The target is an NADPH-dependent F420 reductase from Pseudomonadota, possibly one domain of the full protein: MPGKLTGKIVVDATNALRDDWSPLPLGADGSAAQQISRLLPGVRLVKCFNTVFADIMTPERIDRAGHAVTAFIAGDDAEANAAVAEIAASAGFAPLVTGALNNAHYLEAMAHLNIQIAVVRGGGTNAGFVYHRVGA

The starting binder is a 120-residue nanobody: DVQLVESGGGLVQPGGSLRLSCAASGDMSLYLLMGWYRQAPGKQRELVATIMANGRTNYADSVKGRFTISRDNAKNTVYLQMNSLRPEDTAVYYCNAFVLPLGGLMVIYWGQGTLVTVSS

In silico complex, binder last:
């Protein structure tokens, strides 16, 4: 399987979680995405969709008019990032390239916060982040 | 491994029609989104049309009303019906797919392309 992915764009939507949905500490090692990149040498890894709950990814949720949830993107390969951004836009998300793959730990932390809001505080999973810019 | 094979390209006069086919291998239920891109000589590859697993479609503004994307899951095939063709539609057309083979990891696959030439 890993050798068959060499040269391909691979999108990591994982969040470094324990079985109880609490964060799995990675210490100074960075992010789950960086660990996956080391385990899959030769792939063009892009972090995306990790901040989107599965509930919001369903056809009914994606079809809601006027709700352009941000799909945050991090990766070291600009062409791969652009390809993922186009797919995210086609699926109804607002893509935003945030920078290199070392930004993946911020995106994973955002997902951890999303779980706190949705589960621990009872807000529900029918929610997502929107990066709002004034004048856009 | 996912393989995408395009067919149906060729030479056509302005105002004509062509239907492109993209045969996909494997289990179509894992295909989250499939689509068509095109690349004209000296230009960047651009999105033409996409179709999601649930049947939702999206089109570039330049092809809206002229092109229709569809999928036939029984044949593992996606189609692009291109009507009212113009010289600016001349390009190599590529099929692509966004596929979920393993939990939490998704992969983008591309076909090798089929040439469409719109010329008098």
């Amino acid at each position: 399987m890993p050798g068959k992915l060499t040269g391909k764009i691979v999108v990591d939507a994982t969040n470094a979680l324990r079985d109880d949905w609490s964060p799995l500490p990675l210490g100074a090692d960075g992010s789950a995405a960086q660990q996956i990149s080391r385990l899959l040498p030769g792939v063009r890894l892009v972090k995306c969709f990790n901040t989107v709950f599965a509930d919001i990814m369903t056809p009914e949720r994606i079809d809601r008019a006027g709700h352009a949830v941000t799909a945050f993107i991090a990766g070291d390969d600009a062409e791969a990032n652009a390809a993922v951004a186009e797919i995210a836009a086609s699926a109804g998300f607002a893509p935003l390239v945030t920078g290199a793959l070392n930004n993946a730990h911020y995106l994973e932390a955002m997902a951890h916060l999303n779980i706190q809001i949705a589960v621990v505080r009872g807000g529900g999973t029918n929610a997502g982040f929107v990066y709002h810019r004034v004048g856009a | 491994d996912v393989q995408l094979v395009e067919s149906g390209g060729g030479l056509v006069q302005p105002g004509g029609s062509l239907r492109l086919s993209c045969a996909a291998s494997g289990d179509m239920s894992l295909y989250l989104l499939m689509g068509w891109y095109r690349q004209a000589p000296g230009k960047q590859r651009e999105l033409v049309a996409t179709i999601m697993a649930n049947g939702r479609t999206n089109y570039a503004d330049s092809v809206k009303g002229r092109f229709t994307i569809s999928r036939d899951n029984a044949k593992n095939t996606v189609y692009l019906q291109m009507n009212s063709l113009r010289p600016e539609d001349t390009a190599v057309y590529y099929c692509n797919a966004f596929v979920l083979p393993l939990g939490g990891l998704m992969v983008i696959y591309w076909g090798q392309g089929t040439l469409v030439t719109v010329s008098s």

The site centers on a target strand, I9 to D12, with the loops at either end and a neighboring helix bearing E86, I87, S90 and A91. The nanobody's CDR3 runs alongside the strand, its G104, M106 and I108 making backbone hydrogen bonds with target A13, V11 and I9. Binder F98 rests against the hydrophobic target residues V11, F49 and I87, while CDR2 and framework Y37 meet the helix. Numbering is sequential along each chain and follows no antibody scheme. All structures and outcomes here are computed, and none has been checked by experiment.

The first variant, T50L/N58Q/G104K, is strongly disfavored by the calculation. In the starting design, binder T50 sits against target S90, N58 grazes that same serine, and G104 bonds to the backbone of target A13. The altered nanobody cannot be placed reliably on the target, so there are no new contacts to inspect, and no single substitution can be blamed.

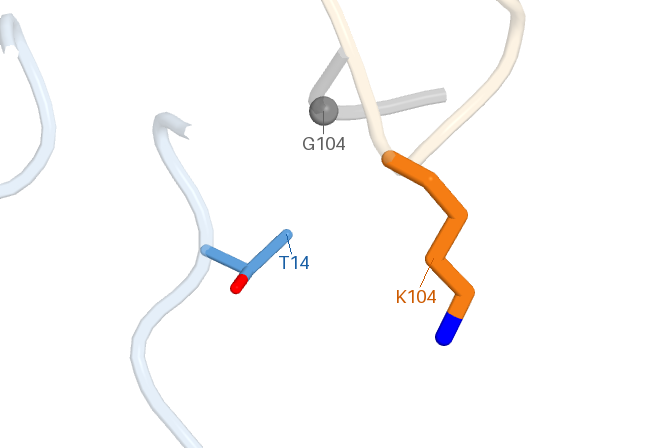
G104K beside target T14, with the old side chain in gray, the new one in orange and the target in blue. Each close-up shows one of several predicted models, with close polar atoms joined by dashes; the text goes by what most predictions agree on, which may be fewer bonds.

R56K/L102V/L105Y, also made from the starting design, is heavily disfavored. Of the original residues, L105 is the most engaged, nestling among target V10, D12 and I36. Binder L102 only brushes target M1, and R56 has no lasting partner. A bulky ring at 105 is a plausible culprit, but with three substitutions and an uncertain binding mode, that is a guess.

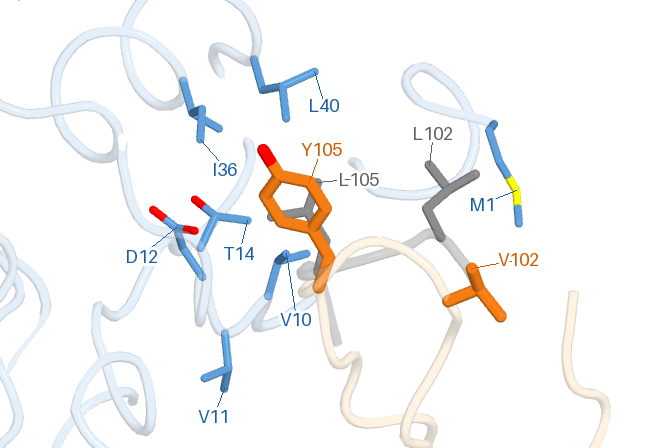
L105Y and L102V, with target residues including M1, V10, D12 and I36.

The calculation disfavors Y109N, and the starting design stays. The binder's tyrosine lies against target K8, whereas the asparagine hydrogen-bonds to it. Elsewhere, binder L33 and L100 pick up contacts, but F98 loses target V11. The lysine's long hydrocarbon stem may be better served by an aromatic face than by a small polar group.

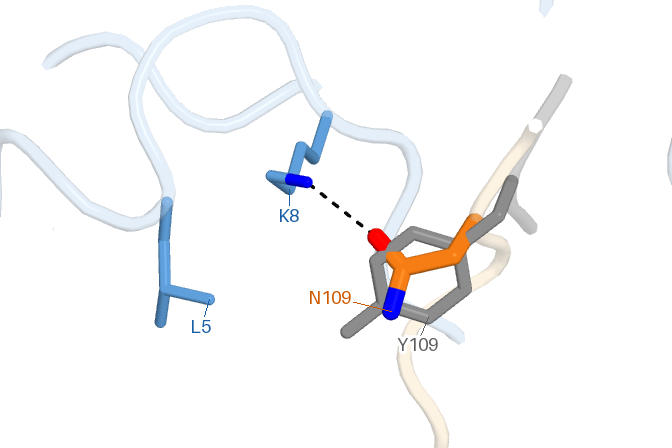
Y109N next to target L5 and K8.

N58T/G104R/L105I is favored and becomes the best design so far. Binder R104 retains the backbone pairing with target A13. Unlike glycine, it also lies along A13 and T14 and hydrogen-bonds to the target backbone at A13, F49 and V52. Binder I105 stays on target D12 but trades V10 and I36 for T14, while T58 settles more closely against target S90, joined by binder L33. The arginine's new bonds are eye-catching, but this variant cannot tell us which substitution supplies the gain.

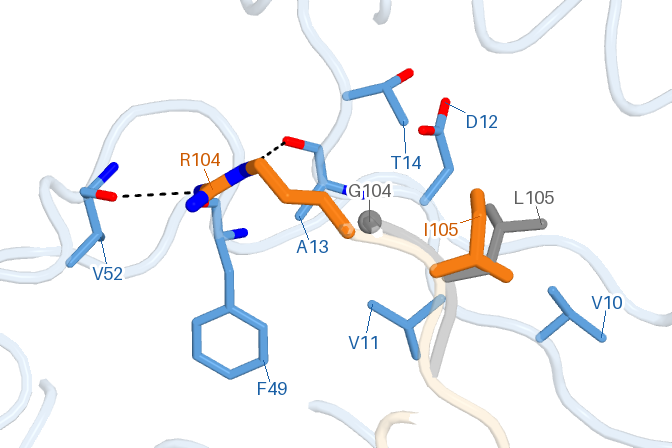
G104R and L105I, with target V10 through T14, F49 and V52.

On this new background, the calculation strongly disfavors R104W/M106W/I108E. All three positions pair with the target backbone, and after the change no dependable complex emerges. Glutamate at 108 would put a charge where isoleucine meets the nonpolar target residues I9 and I87, and the tryptophans might crowd the strand. Either could account for the loss.

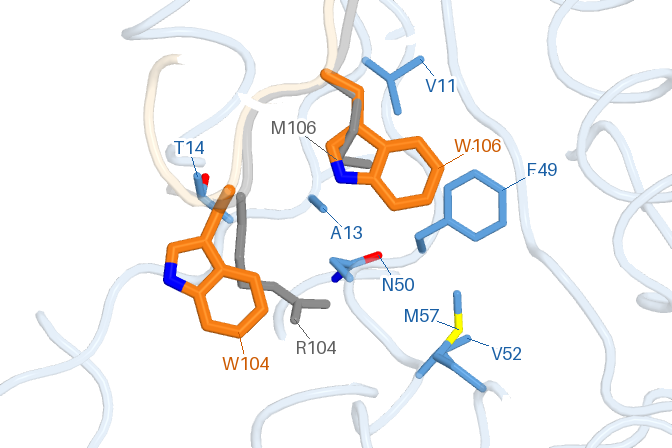
R104W and M106W, with target residues including V11, A13, F49 and M57.

N54D makes little difference to the calculation and is not kept. The binder's asparagine leans on target P59, and the similarly sized aspartate only skims it. This CDR2 contact seems to contribute little.

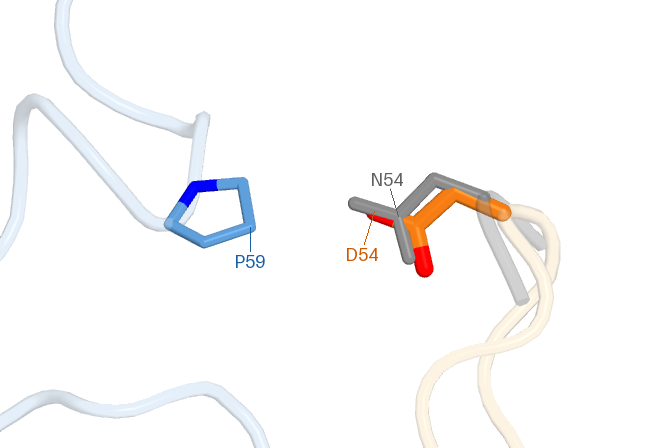
N54D beside target P59.

G103P is favored by the calculation and is carried forward. Neither glycine nor proline holds a contact with the target here, so contacts do not explain the gain. One possibility is that proline's restricted backbone steadies CDR3 just ahead of the stretch that pairs with the target.

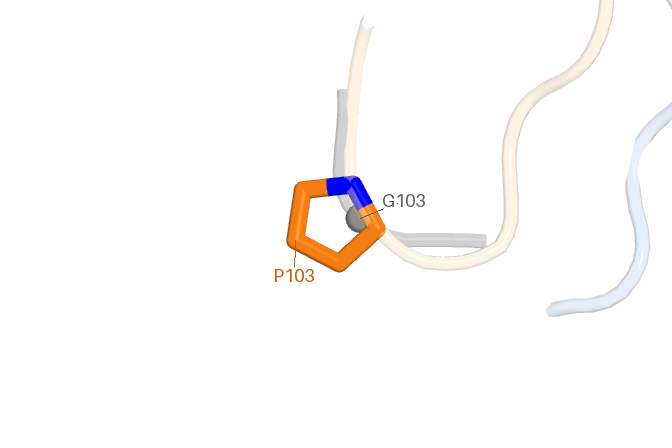
G103P in the binder, with no target residue near enough to be drawn.

The calculation favors P101Y, which joins the best design so far. The binder's proline has no consistent partner, but the tyrosine reaches target M1 and L5. Covering these hydrophobic side chains with a broad ring probably explains the improvement, which comes even though binder M106 loses a contact with target F49.

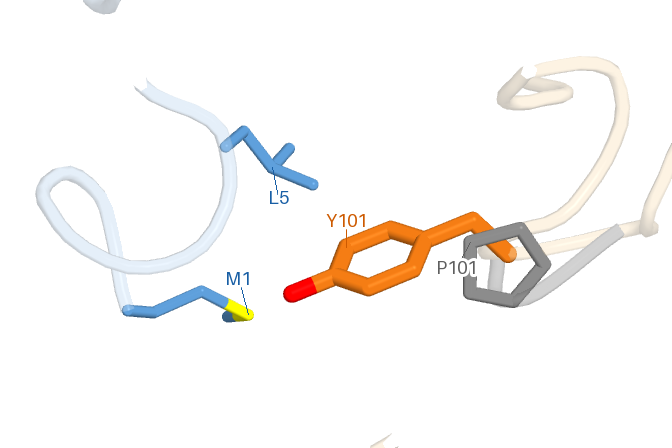
P101Y with target M1 and L5.

R104D is neither favored nor disfavored, so arginine stays. The aspartate preserves the backbone pairing with target A13 and still lies against A13 and T14, but it gives up arginine's additional hydrogen bonds to A13, F49 and V52. Losing those bonds and reversing the charge costs almost nothing. That suggests the earlier gain from N58T/G104R/L105I owes less to them than the structure implies.

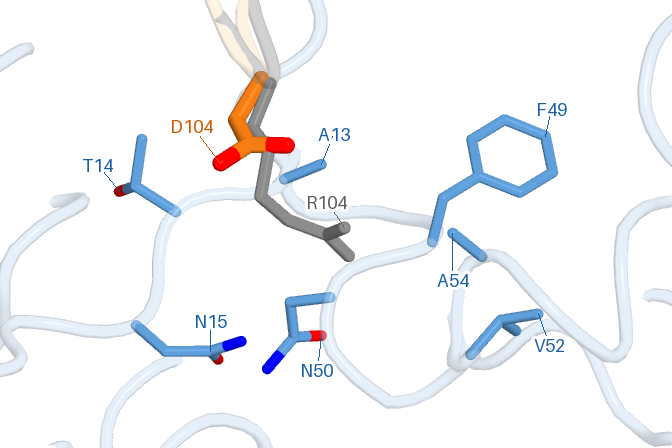
R104D among target residues including A13, T14, F49 and V52.

R56F/F98I/R104Y is disfavored by a wide margin. Binder R56, which by now hydrogen-bonds to the backbone of target S90, gives way to a phenylalanine that meets target P59. The smaller I98 keeps target I87 but loses V11 and F49, and Y104 retains the contacts that aspartate makes there. The whole nanobody shifts, and its Y37, T50 and M52 let go of target E86, S90 and A91. Shrinking the hydrophobic anchor at 98 may unseat the binder, although its effect is not isolated.

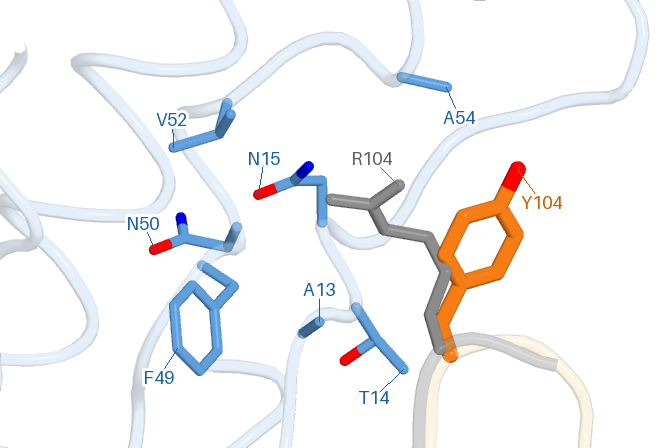
R104Y, with surrounding target residues including A13, T14, F49 and V52.

The calculation is essentially indifferent to L30G/M52L/M106Y, and the variant is set aside. Binder Y106 holds on to target V11 and extends to A13 and M57, while L52 adds target D63 to the existing A91 contact. Position 30 has no stable contact before or after. Binder L32 gains target M57, but Y37 loses its hydrogen bond to target E86, so gains and losses may cancel.

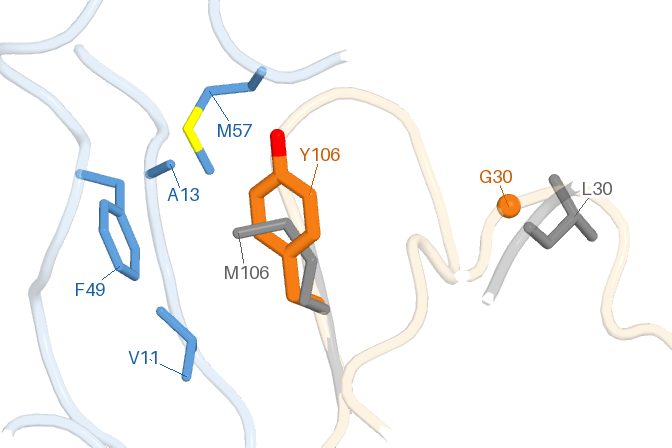
M106Y and L30G, with target V11, A13, F49 and M57.

I105Y is strongly disfavored by the calculation, and isoleucine remains. The tyrosine still touches target D12 and T14 and adds I36, while binder I108 gains target A83, so the contacts offer no obvious cause. Perhaps the ring strains the fit beside the paired strands in a way that leucine and isoleucine do not. This agrees with the result for R56K/L102V/L105Y, and here the tyrosine is the only change.

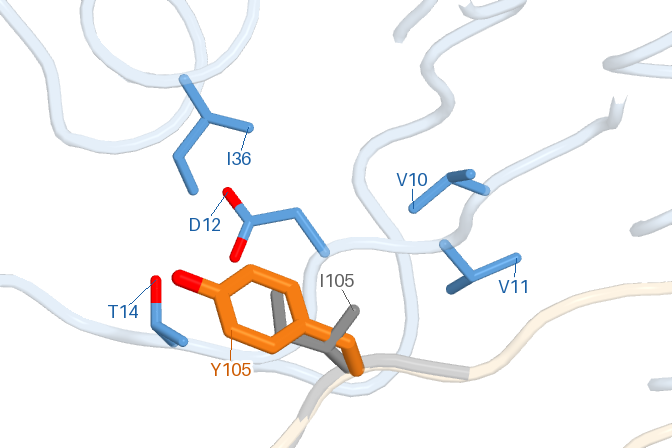
I105Y alongside target V10, V11, D12, T14 and I36.

N54Q comes out about level with the best design so far and is not adopted. The longer amide exchanges a glancing contact with target P59 for a hydrogen bond to the backbone of target M57. At the rim of an interface, such a bond may be worth little more than the bond to water it replaces.

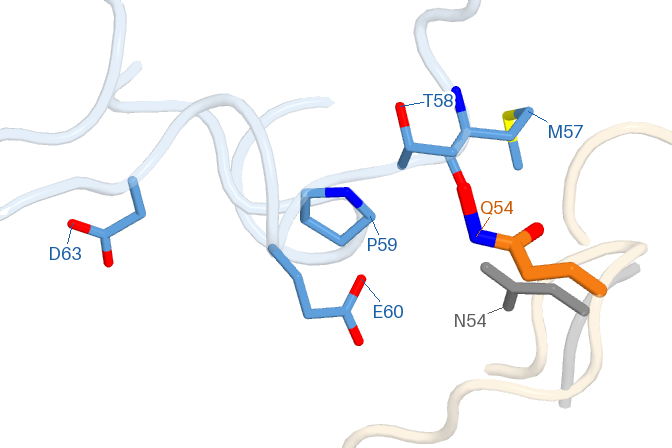
N54Q near target M57 through E60 and D63.

With L32K/N54I/Y101R, the calculation shows no real preference, and the best design so far stands. Binder K32 gains a contact with target M57, as do M52 and F98, while I54 brushes target M57 and T58 instead of P59. Binder R101 only grazes the M1 and L5 surface that tyrosine covers, and I105 loses target D12. The new contacts around M57 may offset what CDR3 gives up.

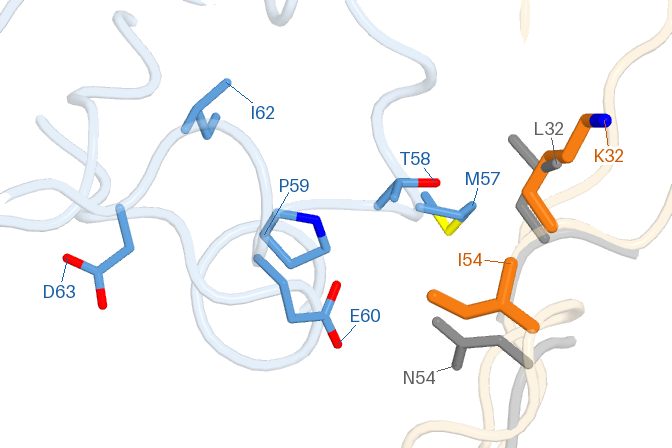
N54I and L32K, with target residues including M57, T58 and P59.

A53K/N54V/T58I is roughly neutral in the calculation and is not retained. Binder position 53 finds no regular partner as alanine or lysine, V54 rests on target P59, and I58 meets target S90 as threonine does. Binder R56 loses its hydrogen bond to the S90 backbone with no clear net penalty, another sign that this part of CDR2 is tolerant.

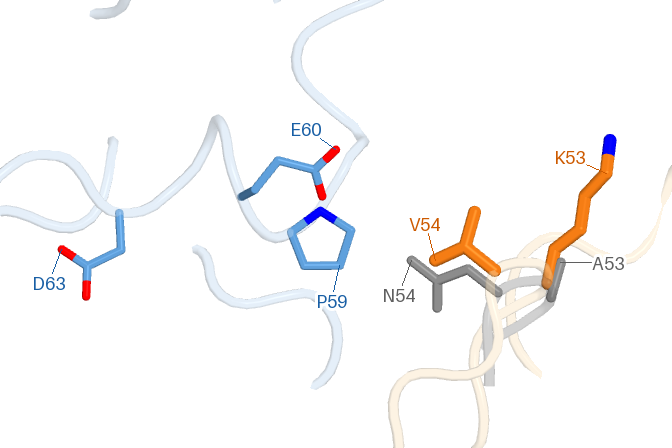
N54V and A53K near target P59, E60 and D63.

The best design overall carries N58T/P101Y/G103P/G104R/L105I. The calculation strongly favors it over the start and predicts its interface with confidence.

Its sequence is: DVQLVESGGGLVQPGGSLRLSCAASGDMSLYLLMGWYRQAPGKQRELVATIMANGRTTYADSVKGRFTISRDNAKNTVYLQMNSLRPEDTAVYYCNAFVLYLPRIMVIYWGQGTLVTVSS

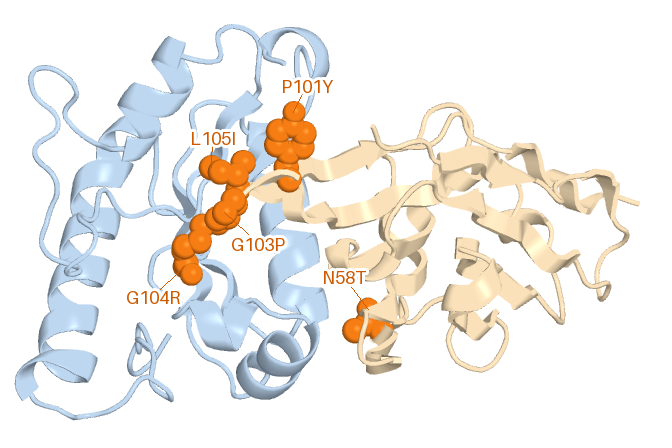
The final complex, with the target in pale blue, the binder in pale orange and the side chains that differ from the start as orange spheres.

Against this target, the predictions favor a CDR3 that pairs with the target strand, using the backbones of binder 104, 106 and 108 to meet target A13, V11 and I9. Just ahead of that stretch, they prefer proline to glycine at 103, and tyrosine to proline at 101, where the ring covers target M1 and L5. Position 105 suits an aliphatic side chain such as isoleucine, and 109 does better with tyrosine than asparagine against target K8. Charge appears unimportant at 104, where arginine and aspartate fare alike and both lie against target A13 and T14.

The favored designs also keep hydrophobic F98 and I108 over the target's I9, V11, F49 and I87 patch, with binder Y37 bonding to E86 and T50, M52 and T58 resting on the helix at S90 and A91. Binder 54 accepts polar, acidic and nonpolar residues with little predicted effect. The clearest thing to avoid is tyrosine at 105, even though it adds contacts. Shrinking F98 or putting a charge at 108 also looks risky in the predictions, although each appears only alongside other substitutions.